What a nanobody needs to hold one face of PduH

One tyrosine, on a strand of the Streptococcus protein PduH, gives this binding site its character: a broad aromatic ring that can also hydrogen-bond. The binder facing it is a nanobody, a single antibody domain that reaches its target mainly through three loops, CDR1, CDR2 and CDR3.

Target, PduH (the sequence may be one domain of it): MTIQLSNKPKIIFYIPKDSETTVFDQVGFGIEEEGIPFEYIQAESVEDVVLTAHRASHESSLLVGIAANKHDIVLHYRNLPKEKYVYRIKQYDGVGNRELRLLGTNAARLVKGVPFNTSSIFDVTF
Starting nanobody: QVQLQESGGGLVQAGGSLRLSCAASGSSISNYRVGWYRQAPGKQREFVAISLNTLIYYAGSVKGRFTISRDNAKNTVYLQMNSLEPEDTAVYYCNVSRGSDEYWGQGTQVTVSA

Modelled complex:
């Protein structure tokens, strides 16, 4: 895997280094179904998942970042304050495929500027 | 290419109101994310308000007093600022973005006197 964060427009998705990407397949499918490219980056530590998602959004030329730690997935946007994430799924191992896919859909929709598909499972700061 | 021109700043007494405008030209911004930021002298630029698709966020210090809105027919973003406080004194910048495109205005000064 070659990390080329500034080379092509992509959503950046940080995951724990020991995670199989298949754990996050449904999120990836949601992004790709909306026609937006993304890239997984395996990181040594994702202890502060919100900060890591915000960092990902700064590394993405599409201004959108995602991060997962062992429990949660966070969708973030570069021009938000680091604590004001867009959506968070808490305890994603207990969440069904539909909601995981919807998070990916919304990441891509954030890039495109089109309305989100909401869900009660998404934690918000607004 | 999008060009942004802010207006509506000025001097106002505490408790007063101002409406900032950010007129966009060159292309429609109807599908852009829009936001307002501010920077006081010697401070970092800080978030004020943003409209992300269908979500609107405000900084805690302005929530309930400021309202972001837009008029797509006029290709213009607004910030209604009510109950102004001296701590709101800053240069206010508008921002629009979509995909990898991002544009900033030149800023408009807001000064709130005690």

The structures and the effects on binding described here are all computed, taken from a model's predicted complexes and its scoring of the interface; none is measured. Numbers simply count along each chain, so they do not follow antibody numbering schemes.

The tyrosine is target Y77. Around it lie greasy target residues, L80, L110, F116 and F126, and charged ones, R78, K84, R109 and K112. In the starting model, binder R33 in CDR1 packs on Y77 and hydrogen-bonds to it. Binder L52 and Y57 in CDR2 cover much of the greasy surface, while binder E102 in CDR3 forms a salt bridge with target R78. Each variant below alters the parent, meaning the best design so far.

1. With respect to PduH, is the L52I, Y58W variant predicted to be an improvement on the parent?
Prediction: No, roughly equal, so the parent stays. Both positions are in CDR2. Binder L52 packs on target Y77, L80 and L110; I52 keeps the first two and exchanges L110 for F116. Binder residue 58 stays at the margin near target K84, as tyrosine or tryptophan. Elsewhere, binder R33 loses a hydrogen bond to the backbone of target V111, and binder T54 loses its packing on P115. The likely reason for so little change is that isoleucine is as greasy as leucine and much the same size.

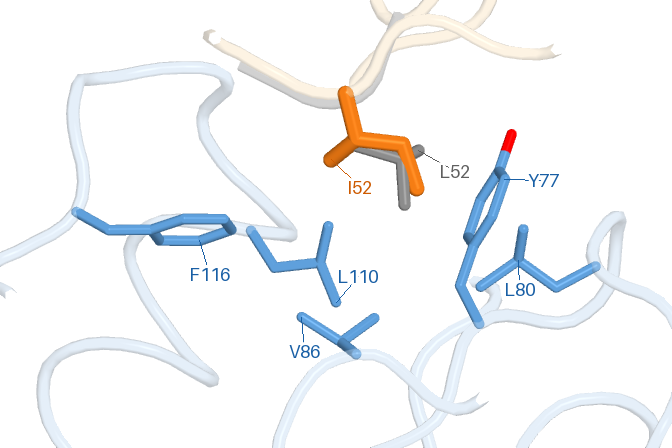
Close-up of L52I, with the old side chain in gray, the new one in orange and target residues Y77, L80, V86, L110 and F116 in blue. Only one of the repeated predictions is pictured each time, with dashes for its possible hydrogen bonds; only those that persist from model to model count as bonds in the text.

2. Is binding impaired by N53F together with S100N?
Prediction: Yes, impaired, and the parent stays. Binder N53, in CDR2, hydrogen-bonds to the backbone of target R109 and V114 and packs on G113, V114 and F116. F53 keeps only the packing on G113. Binder S100, in CDR3, sits at the edge near target S61 and L62, and N100 is just as marginal. Binder I50 gains contact with target N79 and L80, while L52 loses L80. A plausible reason is that phenylalanine's side chain cannot hydrogen-bond as asparagine's does, though the two changes are not tested apart.

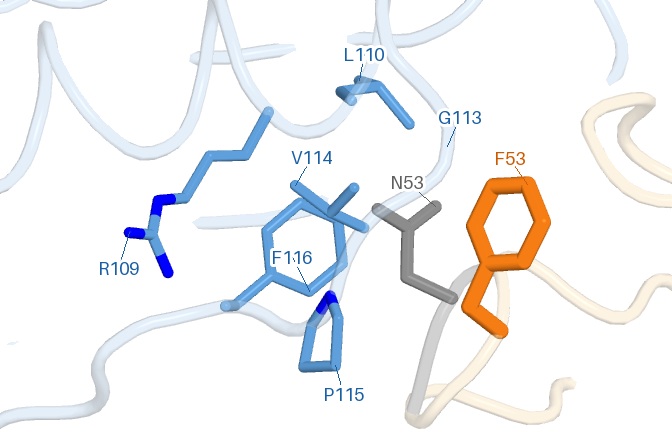
Close-up of N53F, with target residues R109, L110, G113, V114, P115 and F116.

3. Is Y57K, made along with S97M, a gain-of-affinity change?
Prediction: No, it reduces affinity, and by a large margin; the parent stays. Binder Y57, in CDR2, packs on target L80 and F126 and hydrogen-bonds to the backbone of Y85 and V86. Binder S97, in CDR3, hydrogen-bonds to target Y77. The model cannot place this variant reliably, so its new contacts cannot be read. Lysine's positive charge probably suits the greasy L80 and F126 poorly, but S97M may share the blame.

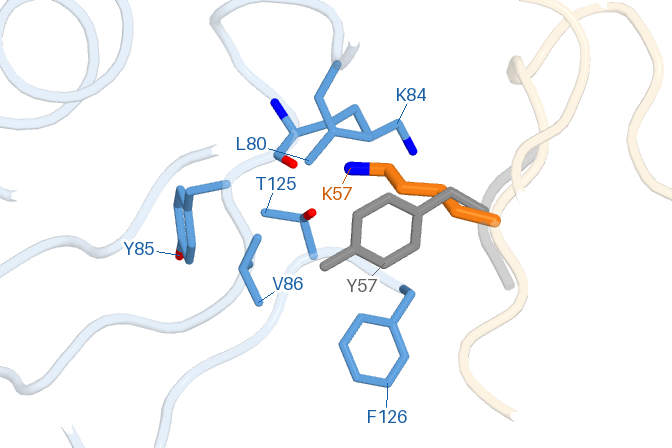
Close-up of Y57K, the variant laid onto the earlier design's pose, with target residues L80, K84, Y85, V86, T125 and F126.

4. Would the N31Q, Y57R variant be predicted to improve on the parent?
Prediction: No, a large step backward, and the parent stays. Binder N31, in CDR1, makes only marginal contact with target K112 and G113. Binder Y57 has the larger role, with its packing on L80 and F126 and its hydrogen bonds to the target backbone. Again the model settles on no dependable placement. Arginine, like lysine, brings a positive charge to a greasy spot, which may be the trouble, although N31Q is not ruled out.

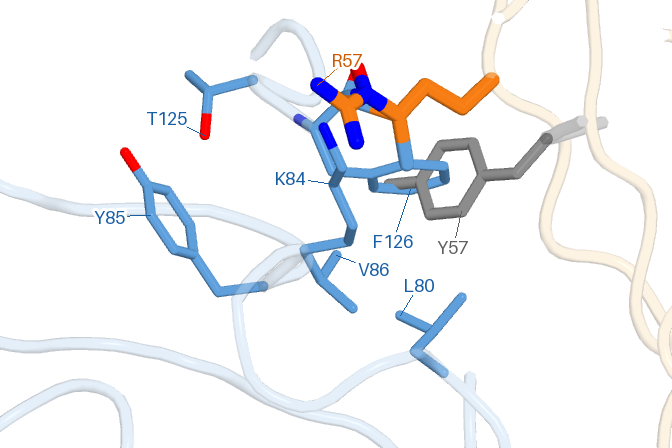
Close-up of Y57R, with target residues L80, K84, Y85, V86, T125 and F126.

5. Is binding impaired by L52I combined with G99K?
Prediction: No, it's preserved, at about the parent's level, and the parent stays. Binder I52 again holds target Y77 and L80 and takes F116 in place of L110. Binder G99, in CDR3, shares a backbone-to-backbone hydrogen bond with target V111; K99 keeps it and also packs on V111. Binder R98 gains a hydrogen bond to the backbone of K112. Against that, R33 loses its bond to the V111 backbone, N53 its packing on V114, and T54 its packing on P115. Gains and losses seem to offset each other.

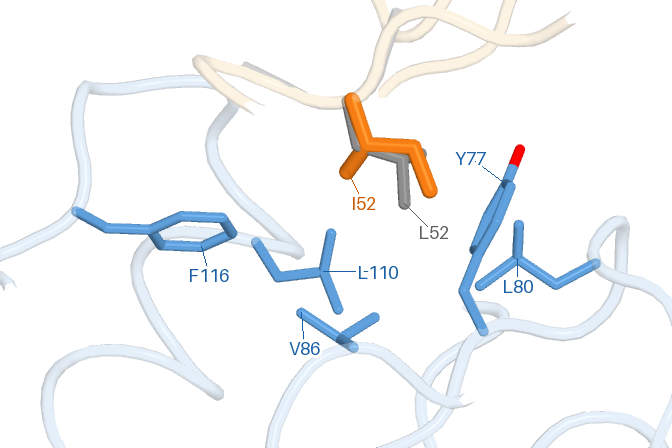
Close-up of L52I, with target residues Y77, L80, V86, L110 and F116.

6. Is G99R with S100Y a gain-of-affinity pair?
Prediction: No, affinity is essentially unchanged, and the parent stays. Binder R99 packs on target V111 but gives up the backbone-to-backbone bond that G99 makes there. Y100 remains peripheral, adding slight contact with target P9 to that with S61 and L62. Binder L55 also loses its packing on Y87. The new packing on V111 may make up for the lost bond.

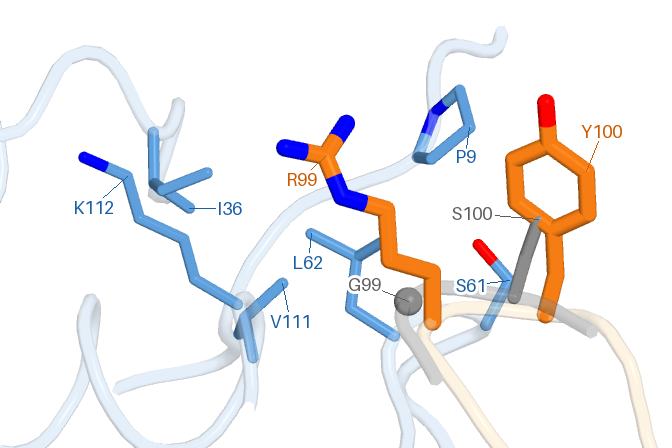
Close-up of G99R and S100Y, with target residues P9, I36, S61, L62, V111 and K112.

7. Is the R33M, L55V variant predicted to be better than the parent?
Prediction: No, it is a large step backward, and the parent stays. Binder R33 packs on target Y77 and L110, hydrogen-bonds to Y77, and also bonds to the backbone of L110 and V111. Binder L55, in CDR2, packs on Y87, F116 and F126. No trustworthy arrangement emerges for the variant. Methionine cannot replace arginine's hydrogen bonds, which probably matters, but L55V changes at the same time.

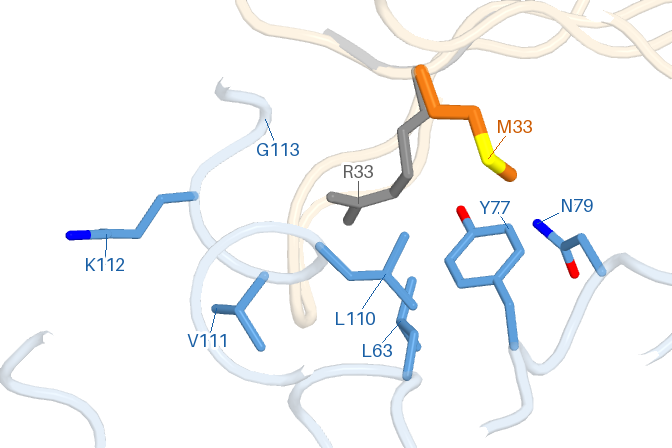
Close-up of R33M, the variant laid onto the earlier design's pose, with target residues L63, Y77, N79, L110, V111, K112 and G113.

8. Does I50V, paired with E102S, impair binding?
Prediction: Yes, severely, and the parent stays. Binder I50, in CDR2, packs on target Y77; V50 loses that and touches L80 instead. Binder E102 has a salt bridge with target R78 and a hydrogen bond to N79, and S102 keeps only a faint contact with N79. Binder N53 and L55 lose contacts too. Both new side chains are smaller, which may leave the interface less well filled; which one costs more is unknown.

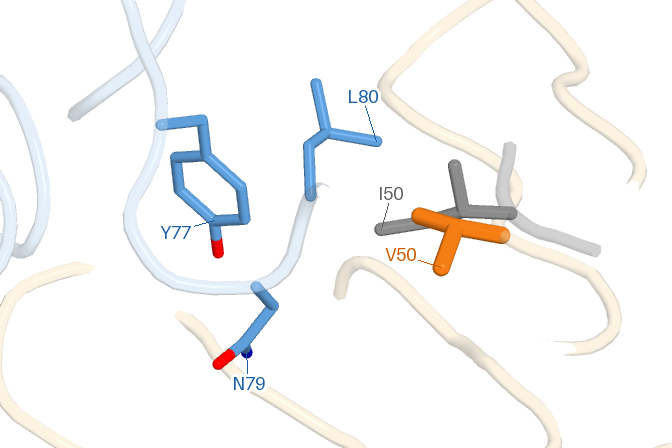
Close-up of I50V, with target residues Y77, N79 and L80.

9. Do I56L and Y57F together bring a gain of affinity?
Prediction: Yes, affinity improves greatly, and this variant becomes the parent. Binder residue 56, in CDR2, only grazes target F126 before and after. F57 gives up the hydrogen bonds of Y57 to the backbone of Y85 and V86, but packs on L80, K84, V86 and F126. Binder F47, in the framework, now reaches K84, and I50 adds N79 and L80. R33 loses its hydrogen bonds to Y77 and the V111 backbone, and N53 loses one to the R109 backbone. Phenylalanine, lacking tyrosine's hydroxyl, probably suits this greasy patch better, though I56L may contribute.

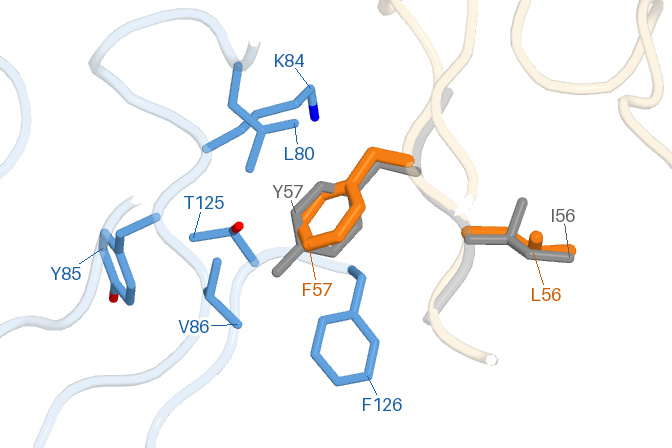
Close-up of Y57F and I56L, with target residues L80, K84, Y85, V86, T125 and F126.

10. Is the F57Y, S97F variant, which restores the original tyrosine, predicted to improve on the new parent?
Prediction: No, a step backward, and the parent stays. Binder Y57 packs on target L80, K84, T125 and F126 and regains a hydrogen bond to the Y85 backbone, but loses V86. F97 packs on Y77 and N79 in place of the hydrogen bond S97 makes to Y77. R33 bonds to Y77 again, yet I50 loses its packing on Y77, G99 its backbone bond with V111, and E102 its hydrogen bond to N79. Bulky F97 may disturb its neighbors, but the two changes cannot be separated.

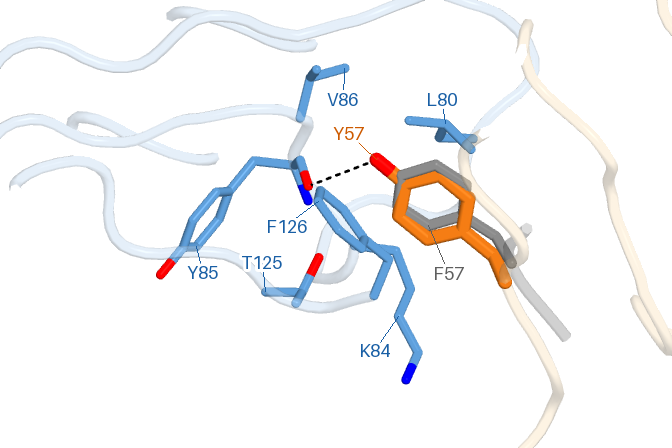
Close-up of F57Y, with target residues L80, K84, Y85, V86, T125 and F126.

11. Is binding impaired by L55P and E102N?
Prediction: Not at all; it's enhanced, and this variant becomes the parent. Binder P55 keeps the packing on target F116 and F126. N102 gives up the salt bridge with R78, keeps the hydrogen bond to N79 and packs on L63. Binder R33 gains hydrogen bonds to the backbone of R109 and V114 and packs on G113, while N53 loses its bond to the V114 backbone. The added contacts of R33 and N102 may outweigh the lost salt bridge; neither change can be credited alone.

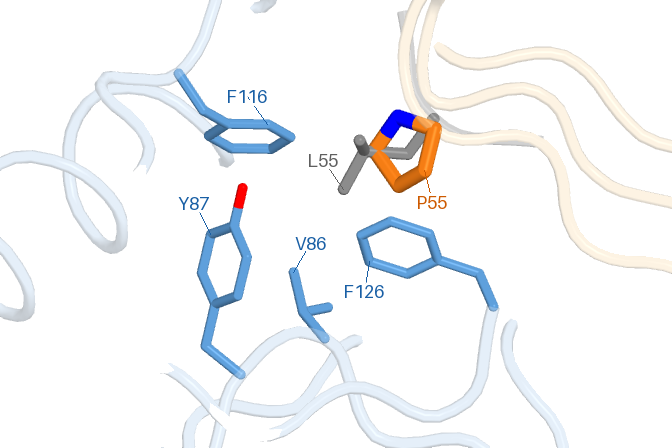
Close-up of L55P, with target residues V86, Y87, F116 and F126.

12. Is L52F with N95F a gain-of-affinity pair?
Prediction: No, affinity is about unchanged, and the parent stays. In this parent, binder L52 packs on target Y77, V86, L110 and F116; F52 takes L80 in place of V86. Binder N95, in CDR3, hydrogen-bonds to N79, whereas F95 packs on it. F47 gains L80, the backbone of Y58 gains a hydrogen bond to K84, and R33 loses its bond to the V114 backbone. Phenylalanine is greasy like leucine, which may be why position 52 accepts it.

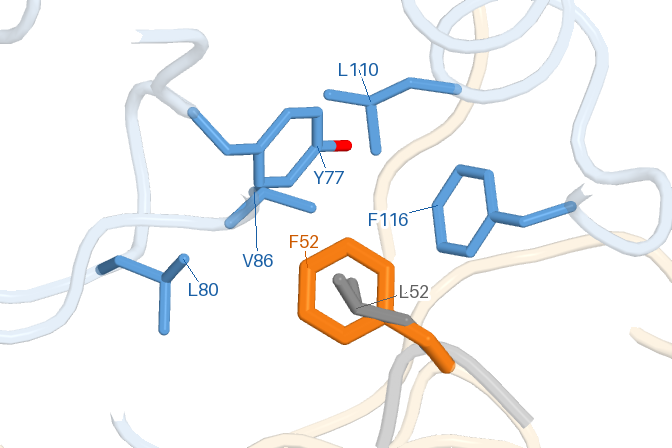
Close-up of L52F, with target residues Y77, L80, V86, L110 and F116.

13. Is the L52Y, S100T variant predicted to be an improvement on the parent?
Prediction: No, it falls far behind, and the parent stays. The parent's L52 sits against target Y77, V86, L110 and F116, and S100 lies at the edge near S61 and L62. The variant's pose is too uncertain to interpret. Tyrosine's polar hydroxyl may be unwelcome among greasy neighbors, though S100T accompanies it.

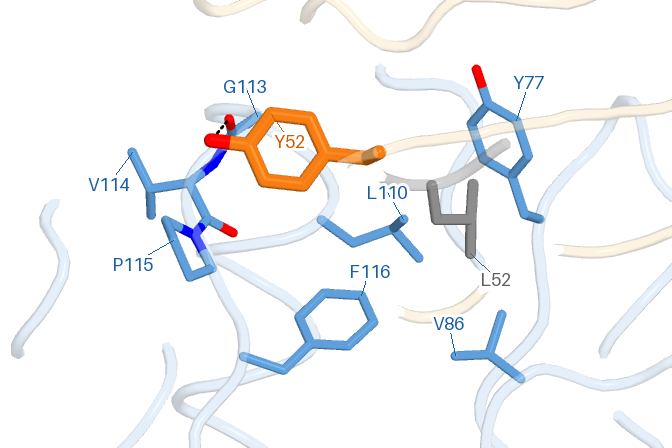
Close-up of L52Y, with target residues Y77, V86, L110, G113, V114, P115 and F116.

14. Is binding impaired by L52T and N95G?
Prediction: Yes, strongly, and the parent stays. L52 supplies the packing on Y77, V86, L110 and F116, and N95 the hydrogen bond to N79. The model gives no reliable view of what replaces them. Threonine is smaller and more polar than leucine, and glycine has no side chain with which to bond to N79; either loss could weaken the interface.

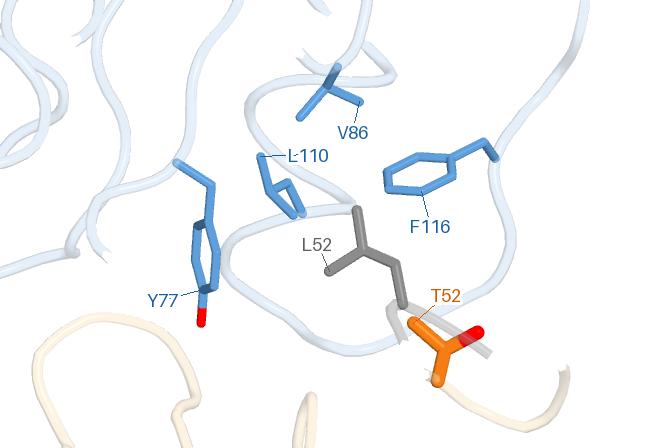
Close-up of L52T, the variant laid onto the earlier design's pose, with target residues Y77, V86, L110 and F116.

15. Is I50N, joined by L56M, a gain-of-affinity change?
Prediction: No, it reduces affinity greatly, and the parent stays. Binder I50 packs on target Y77, N79 and L80, while L56 only brushes F126. The predicted placement is not dependable enough to show new contacts. Polar asparagine is probably a poor stand-in for greasy isoleucine, though L56M is not cleared.

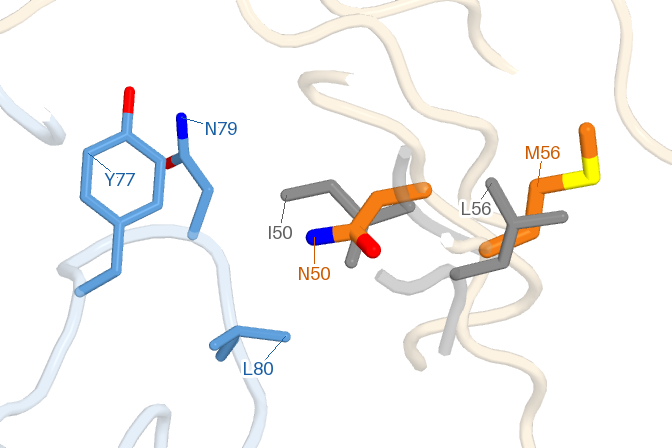
Close-up of I50N and L56M, the variant laid onto the earlier design's pose, with target residues Y77, N79 and L80.

16. Is the N95R, S97Q variant predicted to outdo the parent?
Prediction: No, it is far weaker, and the parent stays. Binder N95 hydrogen-bonds to target N79, and S97 to both Y77 and N79. The model offers no firm pose for the replacements. Arginine adds positive charge close to target R78, which may be unfavorable, but S97Q could matter as well.

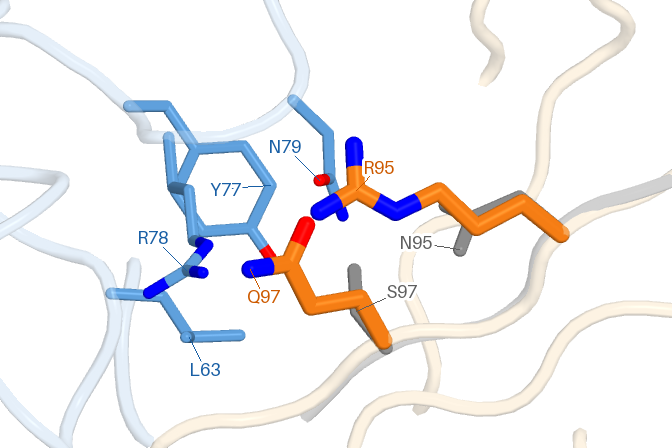
Close-up of S97Q and N95R, the variant laid onto the earlier design's pose, with target residues L63, Y77, R78 and N79.

The best design is therefore the one from the eleventh question, carrying L55P, I56L, Y57F and E102N. It is predicted to bind far better than the starting nanobody, with a confidently modelled interface.

Best nanobody: QVQLQESGGGLVQAGGSLRLSCAASGSSISNYRVGWYRQAPGKQREFVAISLNTPLFYAGSVKGRFTISRDNAKNTVYLQMNSLEPEDTAVYYCNVSRGSDNYWGQGTQVTVSA

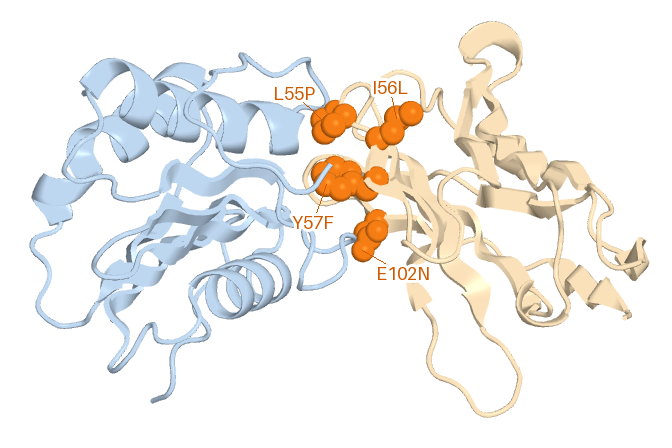
The whole final complex, with the target in pale blue, the binder in pale orange and the side chains that differ from the start as orange spheres.

What does this target want from a binder? The predictions favor a greasy CDR2 against Y77, L80, L110, F116 and F126. At position 52, leucine, isoleucine and phenylalanine all appear acceptable, while the variants with tyrosine or threonine fare badly. At position 57, phenylalanine is favored, tyrosine is workable, and lysine and arginine are best avoided. Isoleucine is the safest choice at 50, since the variants with valine and asparagine both fall far behind. Proline at 55 keeps the contact with F116 and F126.

Around this greasy core, the predictions favor polar side chains that can hydrogen-bond: arginine at 33, asparagine at 53 and serine at 97. Asparagine at 95 also serves well, although phenylalanine seems tolerated there. At 102, asparagine works without the salt bridge to R78, so that charge pair looks dispensable. Position 99 tolerates lysine or arginine without clear benefit.

Most of these changes were made in pairs, so the lessons for single positions remain tentative, and whether any of these designs binds in reality is unknown.